# Side-chain swaps in a nanobody against a bacterial DUF2835 family protein

The target is a bacterial DUF2835 family protein: MFVRLAISQEELLRLYRGSARTVSALAEDGRRIRFPADALRRLVTDKGVYGQFVIEFDDQHKLVSIQPSSKG

The starting nanobody, numbered sequentially rather than by an antibody scheme: QVQLQESGGGLVQAGGSLRLSCAASGTIGDVNFEGWYRQAPGKQREWVAGIIFERLILYADFVKGRFTISRDNAKNTVFLQMNSLKPEDTAVYYCNRQESDLSPGDDPWGKGTQVTVSS

Structure prediction before any mutation:
Amino acid sequence: MFVRLAISQEELLRLYRGSARTVSALAEDGRRIRFPADALRRLVTDKGVYGQFVIEFDDQHKLVSIQPSSKG
Amino acid sequence: QVQLQESGGGLVQAGGSLRLSCAASGTIGDVNFEGWYRQAPGKQREWVAGIIFERLILYADFVKGRFTISRDNAKNTVFLQMNSLKPEDTAVYYCNRQESDLSPGDDPWGKGTQVTVSS
Repeated sequence: MFVRLAISQEELLRLYRGSARTVSALAEDGRRIRFPADALRRLVTDKGVYGQFVIEFDDQHKLVSIQPSSKG
Repeated sequence: QVQLQESGGGLVQAGGSLRLSCAASGTIGDVNFEGWYRQAPGKQREWVAGIIFERLILYADFVKGRFTISRDNAKNTVFLQMNSLKPEDTAVYYCNRQESDLSPGDDPWGKGTQVTVSS
């Protein structure tokens, strides 16, 4: 499924300062999804986490992968 | 099991400098966040500076360029260089480390190091 993320540096700081371990986002199909915050490690840039991503979950709603979409 | 130990605190005159260290030992995992916090008597603990994913450095607004956070990967040590110290910087300074494999309540804190800034 596709999701657009726009997580600023300040939002990332609040996430980790608050000990929250889960990110909540709205998928492009309208479903609300949650995934582990540590999955952002490979996505973060000096500006935060921005762009469209492809997310895979297993049958038990556990994160399998999250990767940048080449569409952008 | 990671343990944190702060050092480098002390008594300094206003306008002076101190460098705090936070050494991590034991079983070291992937780090999500490393932060410095402080707590003055009668106040809540407040965040000072942090490093997210060993890359993204952020500071609290009150720092105003006076403090610099850094890390030495070879020694698993995080530093806080504090310049232009003011009496209001007087507090116990704590470091904290959030690793990807720990539950939120299991993240280690150091025991703190006292910083006292006299006028």

Every structure and outcome here is a computed prediction, and none has been checked by experiment.

## Phenylalanine 53 to asparagine

The first candidate changes the nanobody's phenylalanine 53 to asparagine, in CDR2, and computed binding goes down. In the starting design, the ring lies against the target's Tyr16, Leu40, Arg41 and Val44, a largely nonpolar surface. A short polar amide is probably a poor substitute there, though the variant's pose is too uncertain to show what Asn53 does. Phe53 stays.

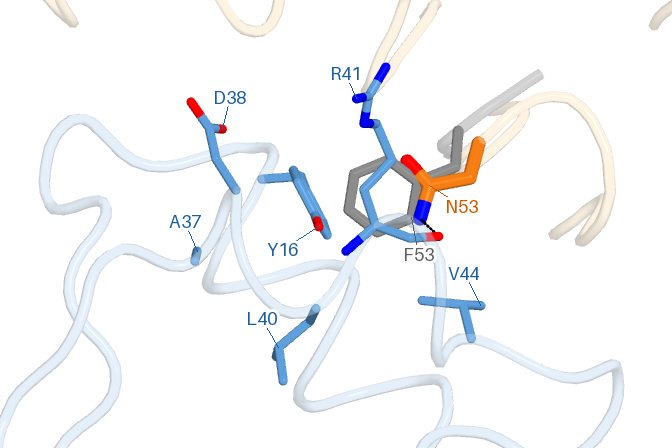
Phenylalanine 53 to asparagine, with the old side chain gray, the new one orange, and target residues including Tyr16, Leu40, Arg41 and Val44 blue. These views use one predicted model apiece and draw its polar contacts as dashes; some don't hold up in repeat predictions, and the text doesn't count them.

## Isoleucine 52 to proline, serine 100 to aspartate

With isoleucine 52 to proline in CDR2 and serine 100 to aspartate in CDR3, computed binding goes down. Ile52 originally touches the target's Leu12 and Tyr16, while Ser100 sits against its Asp38. Proline could distort the backbone, and aspartate could bring like charges together. Without a reliable pose or separate swaps, neither can be singled out, and both are dropped.

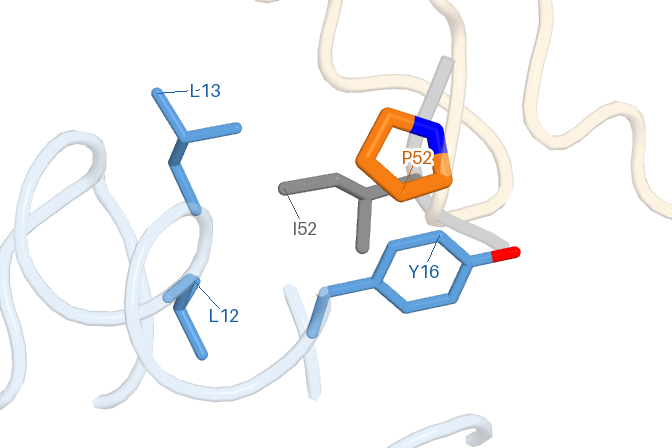
Isoleucine 52 to proline, beside the target's Leu12, Leu13 and Tyr16.

## Aspartate 30 to asparagine, phenylalanine 53 to asparagine

Pairing aspartate 30 to asparagine, in CDR1, with phenylalanine 53 to asparagine sends computed binding down. Asp30 only grazes the target's Arg41, so it has little contact to lose, and the variant cannot be placed with confidence. Since Asn53 is harmful alone, the missing ring is the simplest explanation. The starting design remains the best so far.

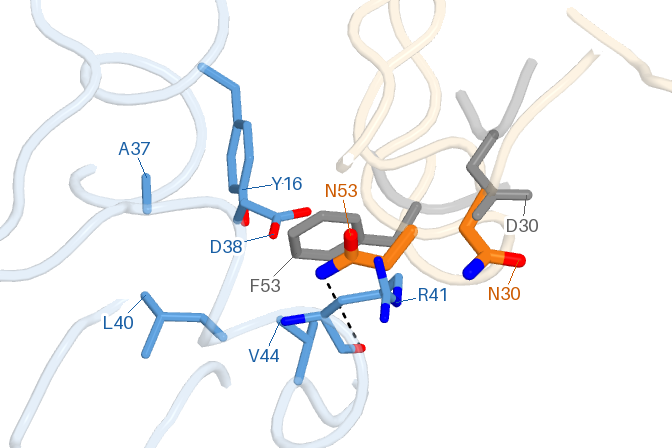
Aspartate 30 and phenylalanine 53 each changed to asparagine, with the target's Tyr16, Asp38, Leu40 and Arg41.

## Asparagine 32 to leucine, arginine 55 to lysine

This candidate carries asparagine 32 to leucine in CDR1 and arginine 55 to lysine in CDR2, and computed binding holds about level. Leu32 keeps the contact with the target's Tyr16 and reaches Arg21 and Asp38, but gives up a hydrogen bond to Arg41. Lys55 preserves the bond to the target's Arg41 backbone and also touches Val44.

Elsewhere, the nanobody's Phe53 gains the target's Asp38, while Gln98 in CDR3 comes away from the target's Tyr16 and Arg21. Gains and losses seem to cancel, and neither swap is kept.

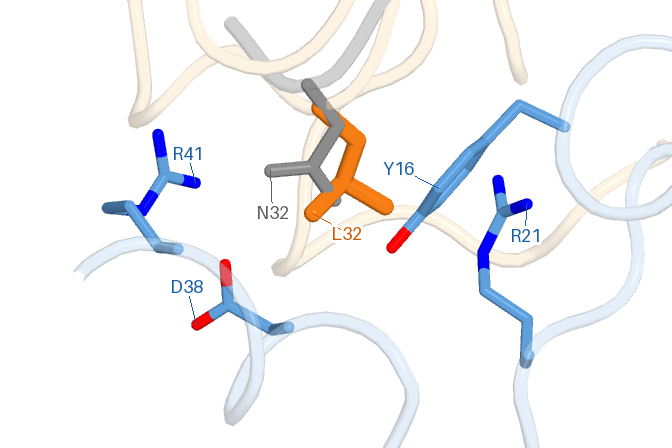
Asparagine 32 to leucine, among the target's Tyr16, Arg21, Asp38 and Arg41.

## Isoleucine 52 to alanine

Changing isoleucine 52 to alanine makes computed binding go up. The contacts with the target's Leu12 and Tyr16 disappear, and alanine makes no lasting ones of its own. However, the nanobody's Glu34 and Gly35 now hydrogen-bond through their backbones to the target's Tyr16, and Phe33 reaches the target's Leu15.

In exchange, the nanobody's Asn32 and Phe53 leave Tyr16, and its Arg55 loses the bond to the target's Arg41 backbone. In this setting, the smaller side chain may let the surfaces settle differently around Tyr16. Ala52 is carried forward.

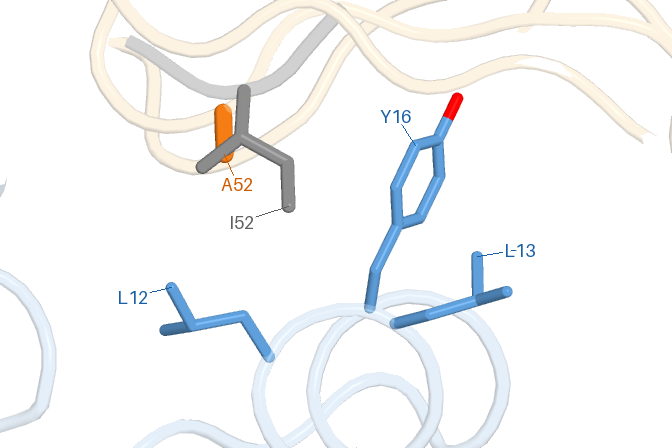
Isoleucine 52 to alanine, facing the target's Leu12, Leu13 and Tyr16.

## Phenylalanine 53 to leucine

The next swap is phenylalanine 53 to leucine, and computed binding goes down. In the best design so far, the ring covers the target's Ala37, Leu40, Arg41 and Val44; with leucine, no dependable pose emerges. Leucine is also hydrophobic, which suggests that this patch needs the breadth or flatness of a ring as well. Phe53 is retained.

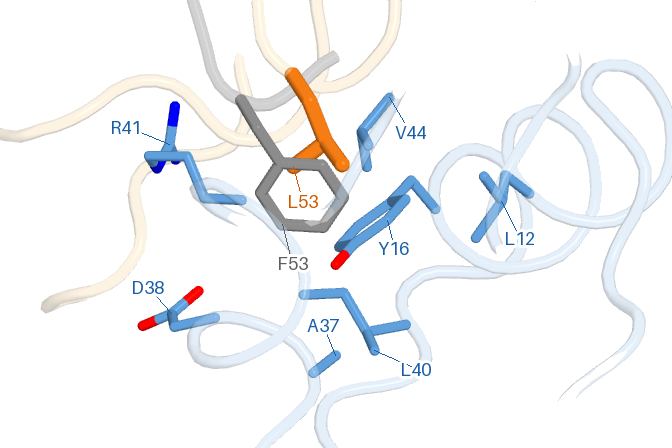
Phenylalanine 53 to leucine, near the target's Ala37, Leu40, Arg41 and Val44.

## Phenylalanine 33 to tyrosine, glycine 50 to histidine

When phenylalanine 33 to tyrosine in CDR1 joins glycine 50 to histidine in CDR2, computed binding goes down sharply. Beforehand, Phe33 rests on the target's Leu15 and Tyr16, and Gly50 just brushes that same tyrosine. A histidine ring could crowd a spot where there was no side chain, but the new pose is unreliable and this candidate cannot separate the swaps. Both are discarded.

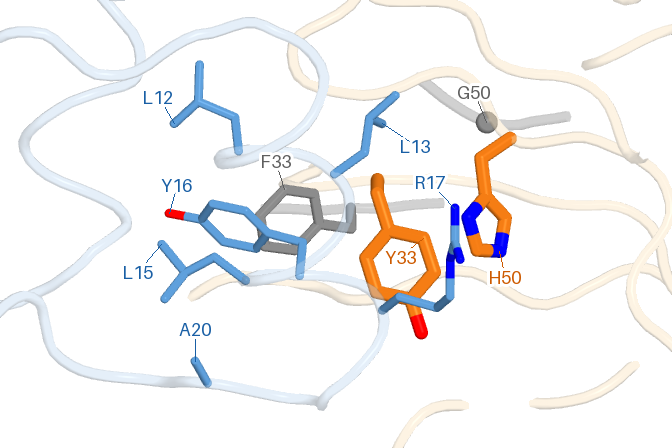
Phenylalanine 33 to tyrosine and glycine 50 to histidine, along the target's Leu13, Leu15, Tyr16 and Arg17.

## Aspartate 30 to arginine

Swapping aspartate 30 to arginine brings computed binding up. Where aspartate hardly reaches the target's Arg41, the longer arginine lies against it and forms a salt bridge with the target's Asp38. That puts positive charges close together, but the nanobody's Glu54 also gains a salt bridge to Arg41. The new pairings plausibly outweigh the repulsion, and Arg30 joins the best design so far.

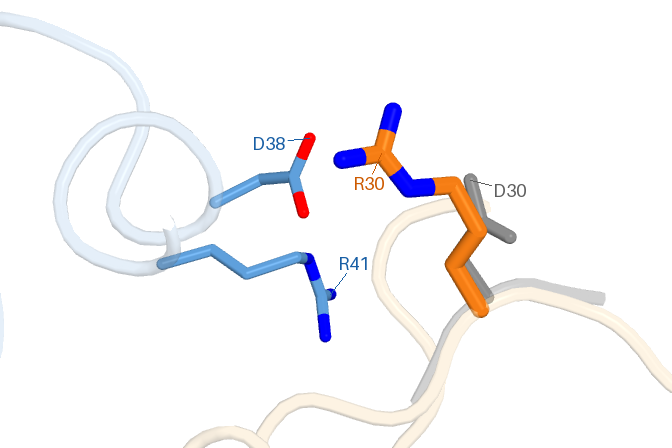
Aspartate 30 to arginine, with the target's Asp38 and Arg41.

## Valine 31 to aspartate

With valine 31 to aspartate, in CDR1, computed binding goes down a long way. Val31 hydrogen-bonds to the target's Arg41 through its backbone, which aspartate could in principle do too. The variant has no trustworthy pose, and the contacts do not explain so large a loss. Valine, which may help shape the loop, stays.

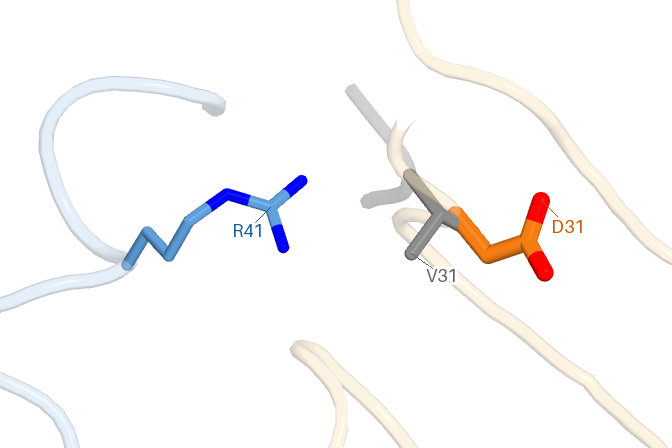
Valine 31 to aspartate, next to the target's Arg41.

## Asparagine 32 to aspartate, phenylalanine 33 to tyrosine

Here asparagine 32 to aspartate accompanies phenylalanine 33 to tyrosine, and computed binding goes up. Asp32 turns a hydrogen bond with the target's Arg41 into a salt bridge and touches Tyr16, although it sits near the like-charged Asp38. Tyr33 keeps the target's Tyr16 and trades Leu15 for Leu13 and Arg17.

The nanobody's Tyr37, Ala52 and Phe53 gain the target's Arg17 backbone, Leu13 and Leu12, respectively. Meanwhile, framework Trp47 leaves the target's Leu13 and Tyr16, and Phe53 leaves its Ala37. Both swaps are kept and share the credit. Tyr33 is tolerated here, which casts suspicion on His50 in the earlier pairing.

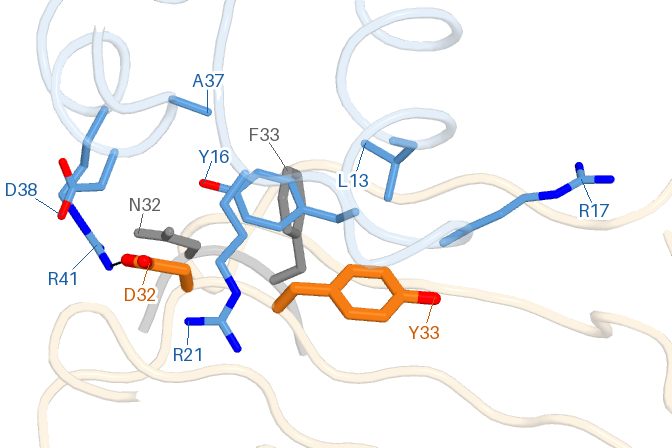
Asparagine 32 to aspartate and phenylalanine 33 to tyrosine, with the target's Leu13, Tyr16, Arg17, Asp38 and Arg41.

## Alanine 52 to isoleucine

Returning alanine 52 to isoleucine leaves computed binding essentially unchanged. Alanine touches only the target's Leu13, whereas isoleucine also covers Leu12 and Tyr16. The nanobody's Trp47, Arg55 and Leu58 gain contacts too, but its Tyr33 loses the target's Leu13 and Arg17, and its Tyr37 loses the backbone bond. Alanine's earlier advantage apparently depends on its surroundings. The best design so far keeps Ala52.

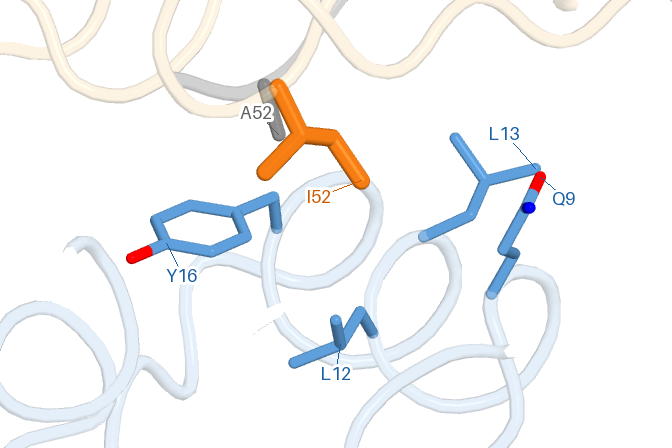
Alanine 52 to isoleucine, opposite the target's Gln9, Leu12, Leu13 and Tyr16.

## Tyrosine 33 to glycine, leucine 56 to glutamine

Tyrosine 33 to glycine, together with leucine 56 to glutamine in CDR2, takes computed binding steeply down. Glycine removes the ring lying across the target's Leu13, Tyr16 and Arg17, and may loosen CDR1. Glutamine puts a polar group where Leu56 meets the target's Gln9 and Val44. Either could be costly, and there is no credible new pose to inspect. Neither is adopted.

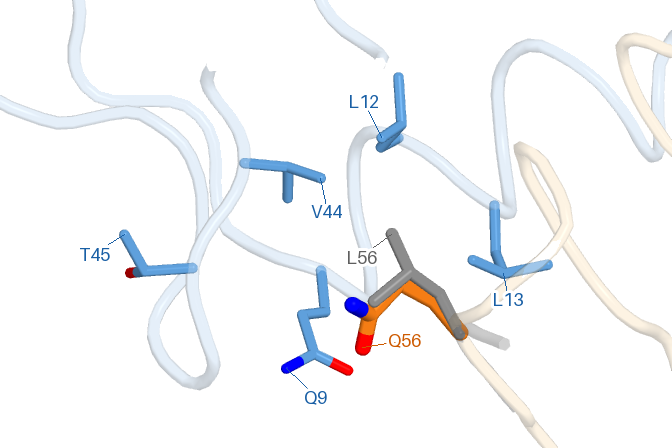
Leucine 56 to glutamine, laid onto the earlier design's pose, near the target's Gln9, Leu12 and Val44.

## Phenylalanine 53 to aspartate

On changing phenylalanine 53 to aspartate, computed binding goes far down. The ring by now spans the target's Leu12, Tyr16, Asp38, Leu40, Arg41 and Val44. The variant's placement is uncertain, but burying a carboxylate on that mostly nonpolar surface, close to Asp38, would probably cost more than pairing with Arg41 could repay. Phe53 remains.

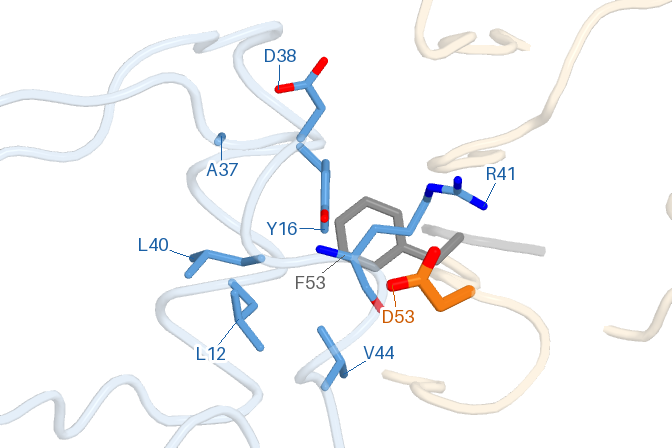
Phenylalanine 53 to aspartate, amid the target's Leu12, Tyr16, Asp38, Leu40, Arg41 and Val44.

## Alanine 52 to isoleucine, glutamine 98 to methionine

This candidate combines alanine 52 to isoleucine with glutamine 98 to methionine in CDR3, and computed binding goes up. Ile52 again covers the target's Leu12, Leu13 and Tyr16. Met98 gives up glutamine's hydrogen bonds to the target's Arg21 and Tyr16 backbone, but still lies against both residues and adds Ser19.

Among other shifts, the nanobody's Asp32 gains a hydrogen bond to Tyr16, and its Glu54 loses the salt bridge with the target's Arg41. Because Ile52 alone is neutral in this design, the gain points to Met98, possibly in concert with it. A flexible nonpolar chain may fit this surface better than an amide. Both swaps go forward.

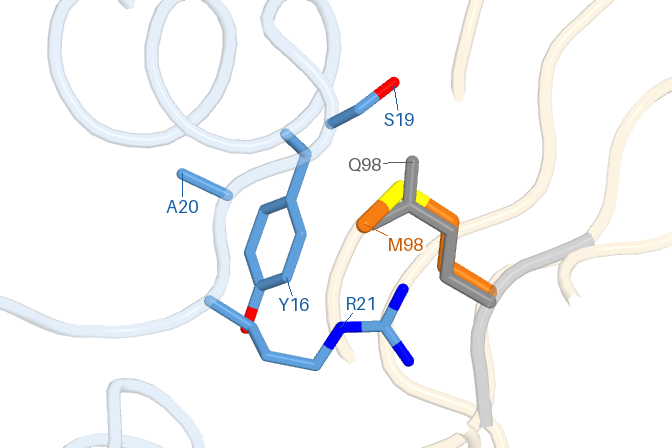
Glutamine 98 to methionine, beside the target's Tyr16, Ser19, Ala20 and Arg21.

## Leucine 58 to histidine, aspartate 101 to tyrosine

With leucine 58 to histidine in CDR2 and aspartate 101 to tyrosine in CDR3, computed binding goes up. His58 preserves leucine's contacts with the target's Gln9 and Leu13 and adds a hydrogen bond to Gln9. Asp101 has no consistent partner, whereas Tyr101 hydrogen-bonds to the target's Asp38. Either bond could help, as could removing a negative charge near Asp38. The pair enters the best design so far.

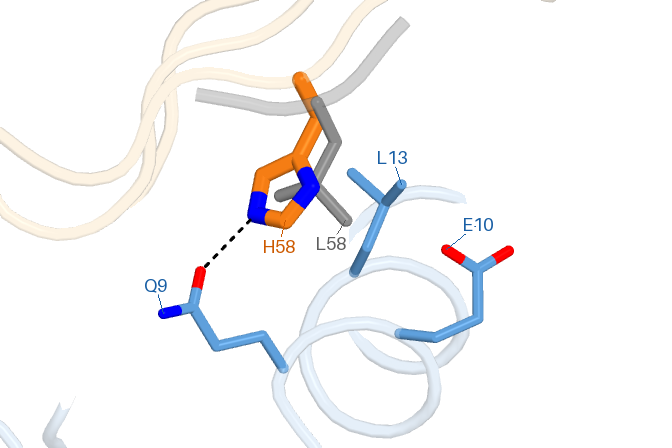
Leucine 58 to histidine, with the target's Gln9, Glu10 and Leu13.

## Phenylalanine 53 to tyrosine, arginine 55 to tryptophan

Phenylalanine 53 to tyrosine plus arginine 55 to tryptophan moves computed binding down. Tyr53 occupies much the same patch as phenylalanine and adds hydrogen bonds to the target's Tyr16 and Ala37 backbone. Trp55 leans on the target's Val44 and Thr45 but loses arginine's bonds to the backbone of Arg41 and Val44. The cost may lie in burying a hydroxyl or in those lost bonds. Both swaps are set aside.

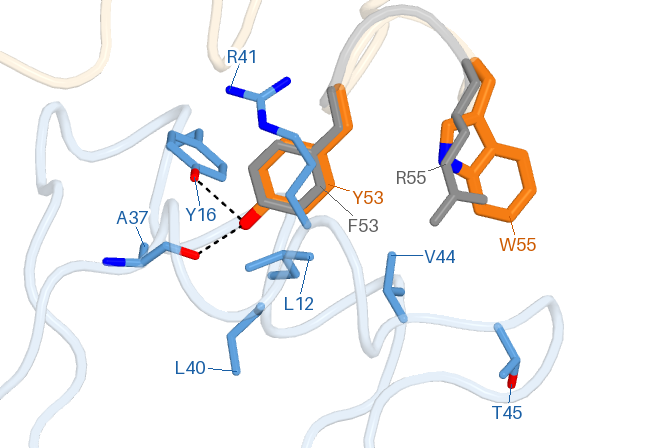
Phenylalanine 53 to tyrosine and arginine 55 to tryptophan, with the target's Tyr16, Ala37, Arg41, Val44 and Thr45.

## Arginine 55 to asparagine, serine 100 to arginine

After arginine 55 to asparagine and serine 100 to arginine, computed binding goes down heavily. The short Asn55 loses the backbone bonds and finds no stable contact. Arg100 replaces serine's hydrogen bond to the target's Asp38 with a salt bridge and touches Pro36. Lost reach at position 55 may be responsible, or Arg100 may compete with the nanobody's Arg30 for Asp38. Neither swap is kept.

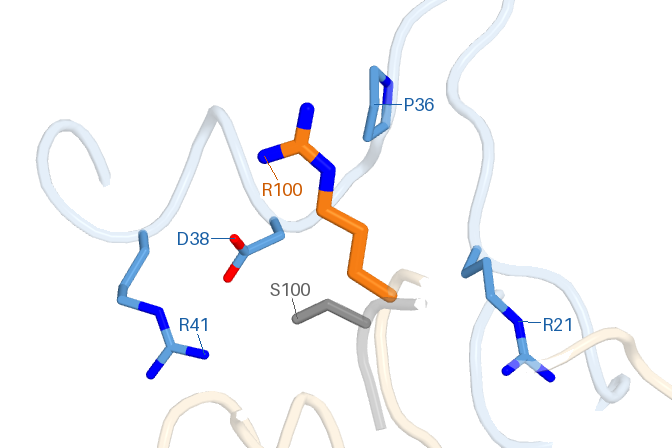
Serine 100 to arginine, near the target's Arg21, Pro36, Asp38 and Arg41.

## The resulting design

The best design overall carries Arg30, Asp32, Tyr33, His58, Met98 and Tyr101, with position 52 back at isoleucine. Its computed binding is far above that of the starting nanobody, and its interface is predicted with confidence.

Its sequence: QVQLQESGGGLVQAGGSLRLSCAASGTIGRVDYEGWYRQAPGKQREWVAGIIFERLIHYADFVKGRFTISRDNAKNTVFLQMNSLKPEDTAVYYCNRMESYLSPGDDPWGKGTQVTVSS

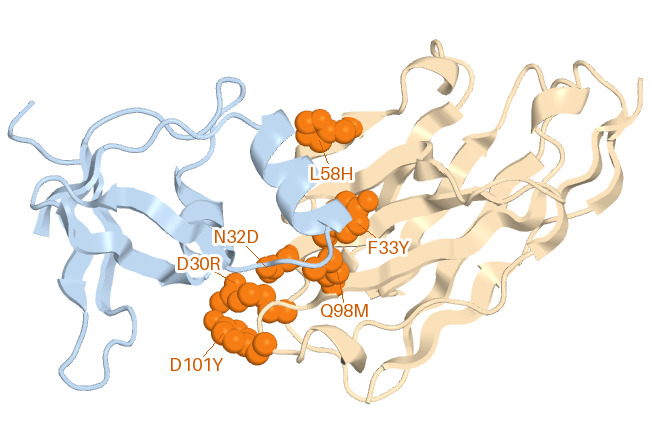
The whole final complex, with the target pale blue, the nanobody pale orange and the side chains that differ from the start as orange spheres.

## What this target wants from a binder

The predictions favor a nonpolar center. The clearest preference is for phenylalanine at binder position 53, over the target's Leu12, Leu40, Arg41 and Val44. Around the target's Tyr16, they favor an aromatic ring at 33 and methionine at 98 alongside isoleucine at 52, a position that also accepts alanine.

At the rim, the favored designs match the target's polar groups: binder Arg30, Ser100 and Tyr101 meet its Asp38, binder Asp32 pairs with its Arg41, and binder Asp107 pairs with its Arg21. Histidine at 58 bonds to the target's Gln9, and a long hydrogen-bond donor at 55 reaches the target's backbone.

The predictions argue against asparagine, leucine or aspartate at 53, and against aspartate at 31. Glycine at 33, bulk at 50, proline at 52, tryptophan or asparagine at 55, glutamine at 56 and either charge at 100 are also suspect, though each appears only in a paired swap.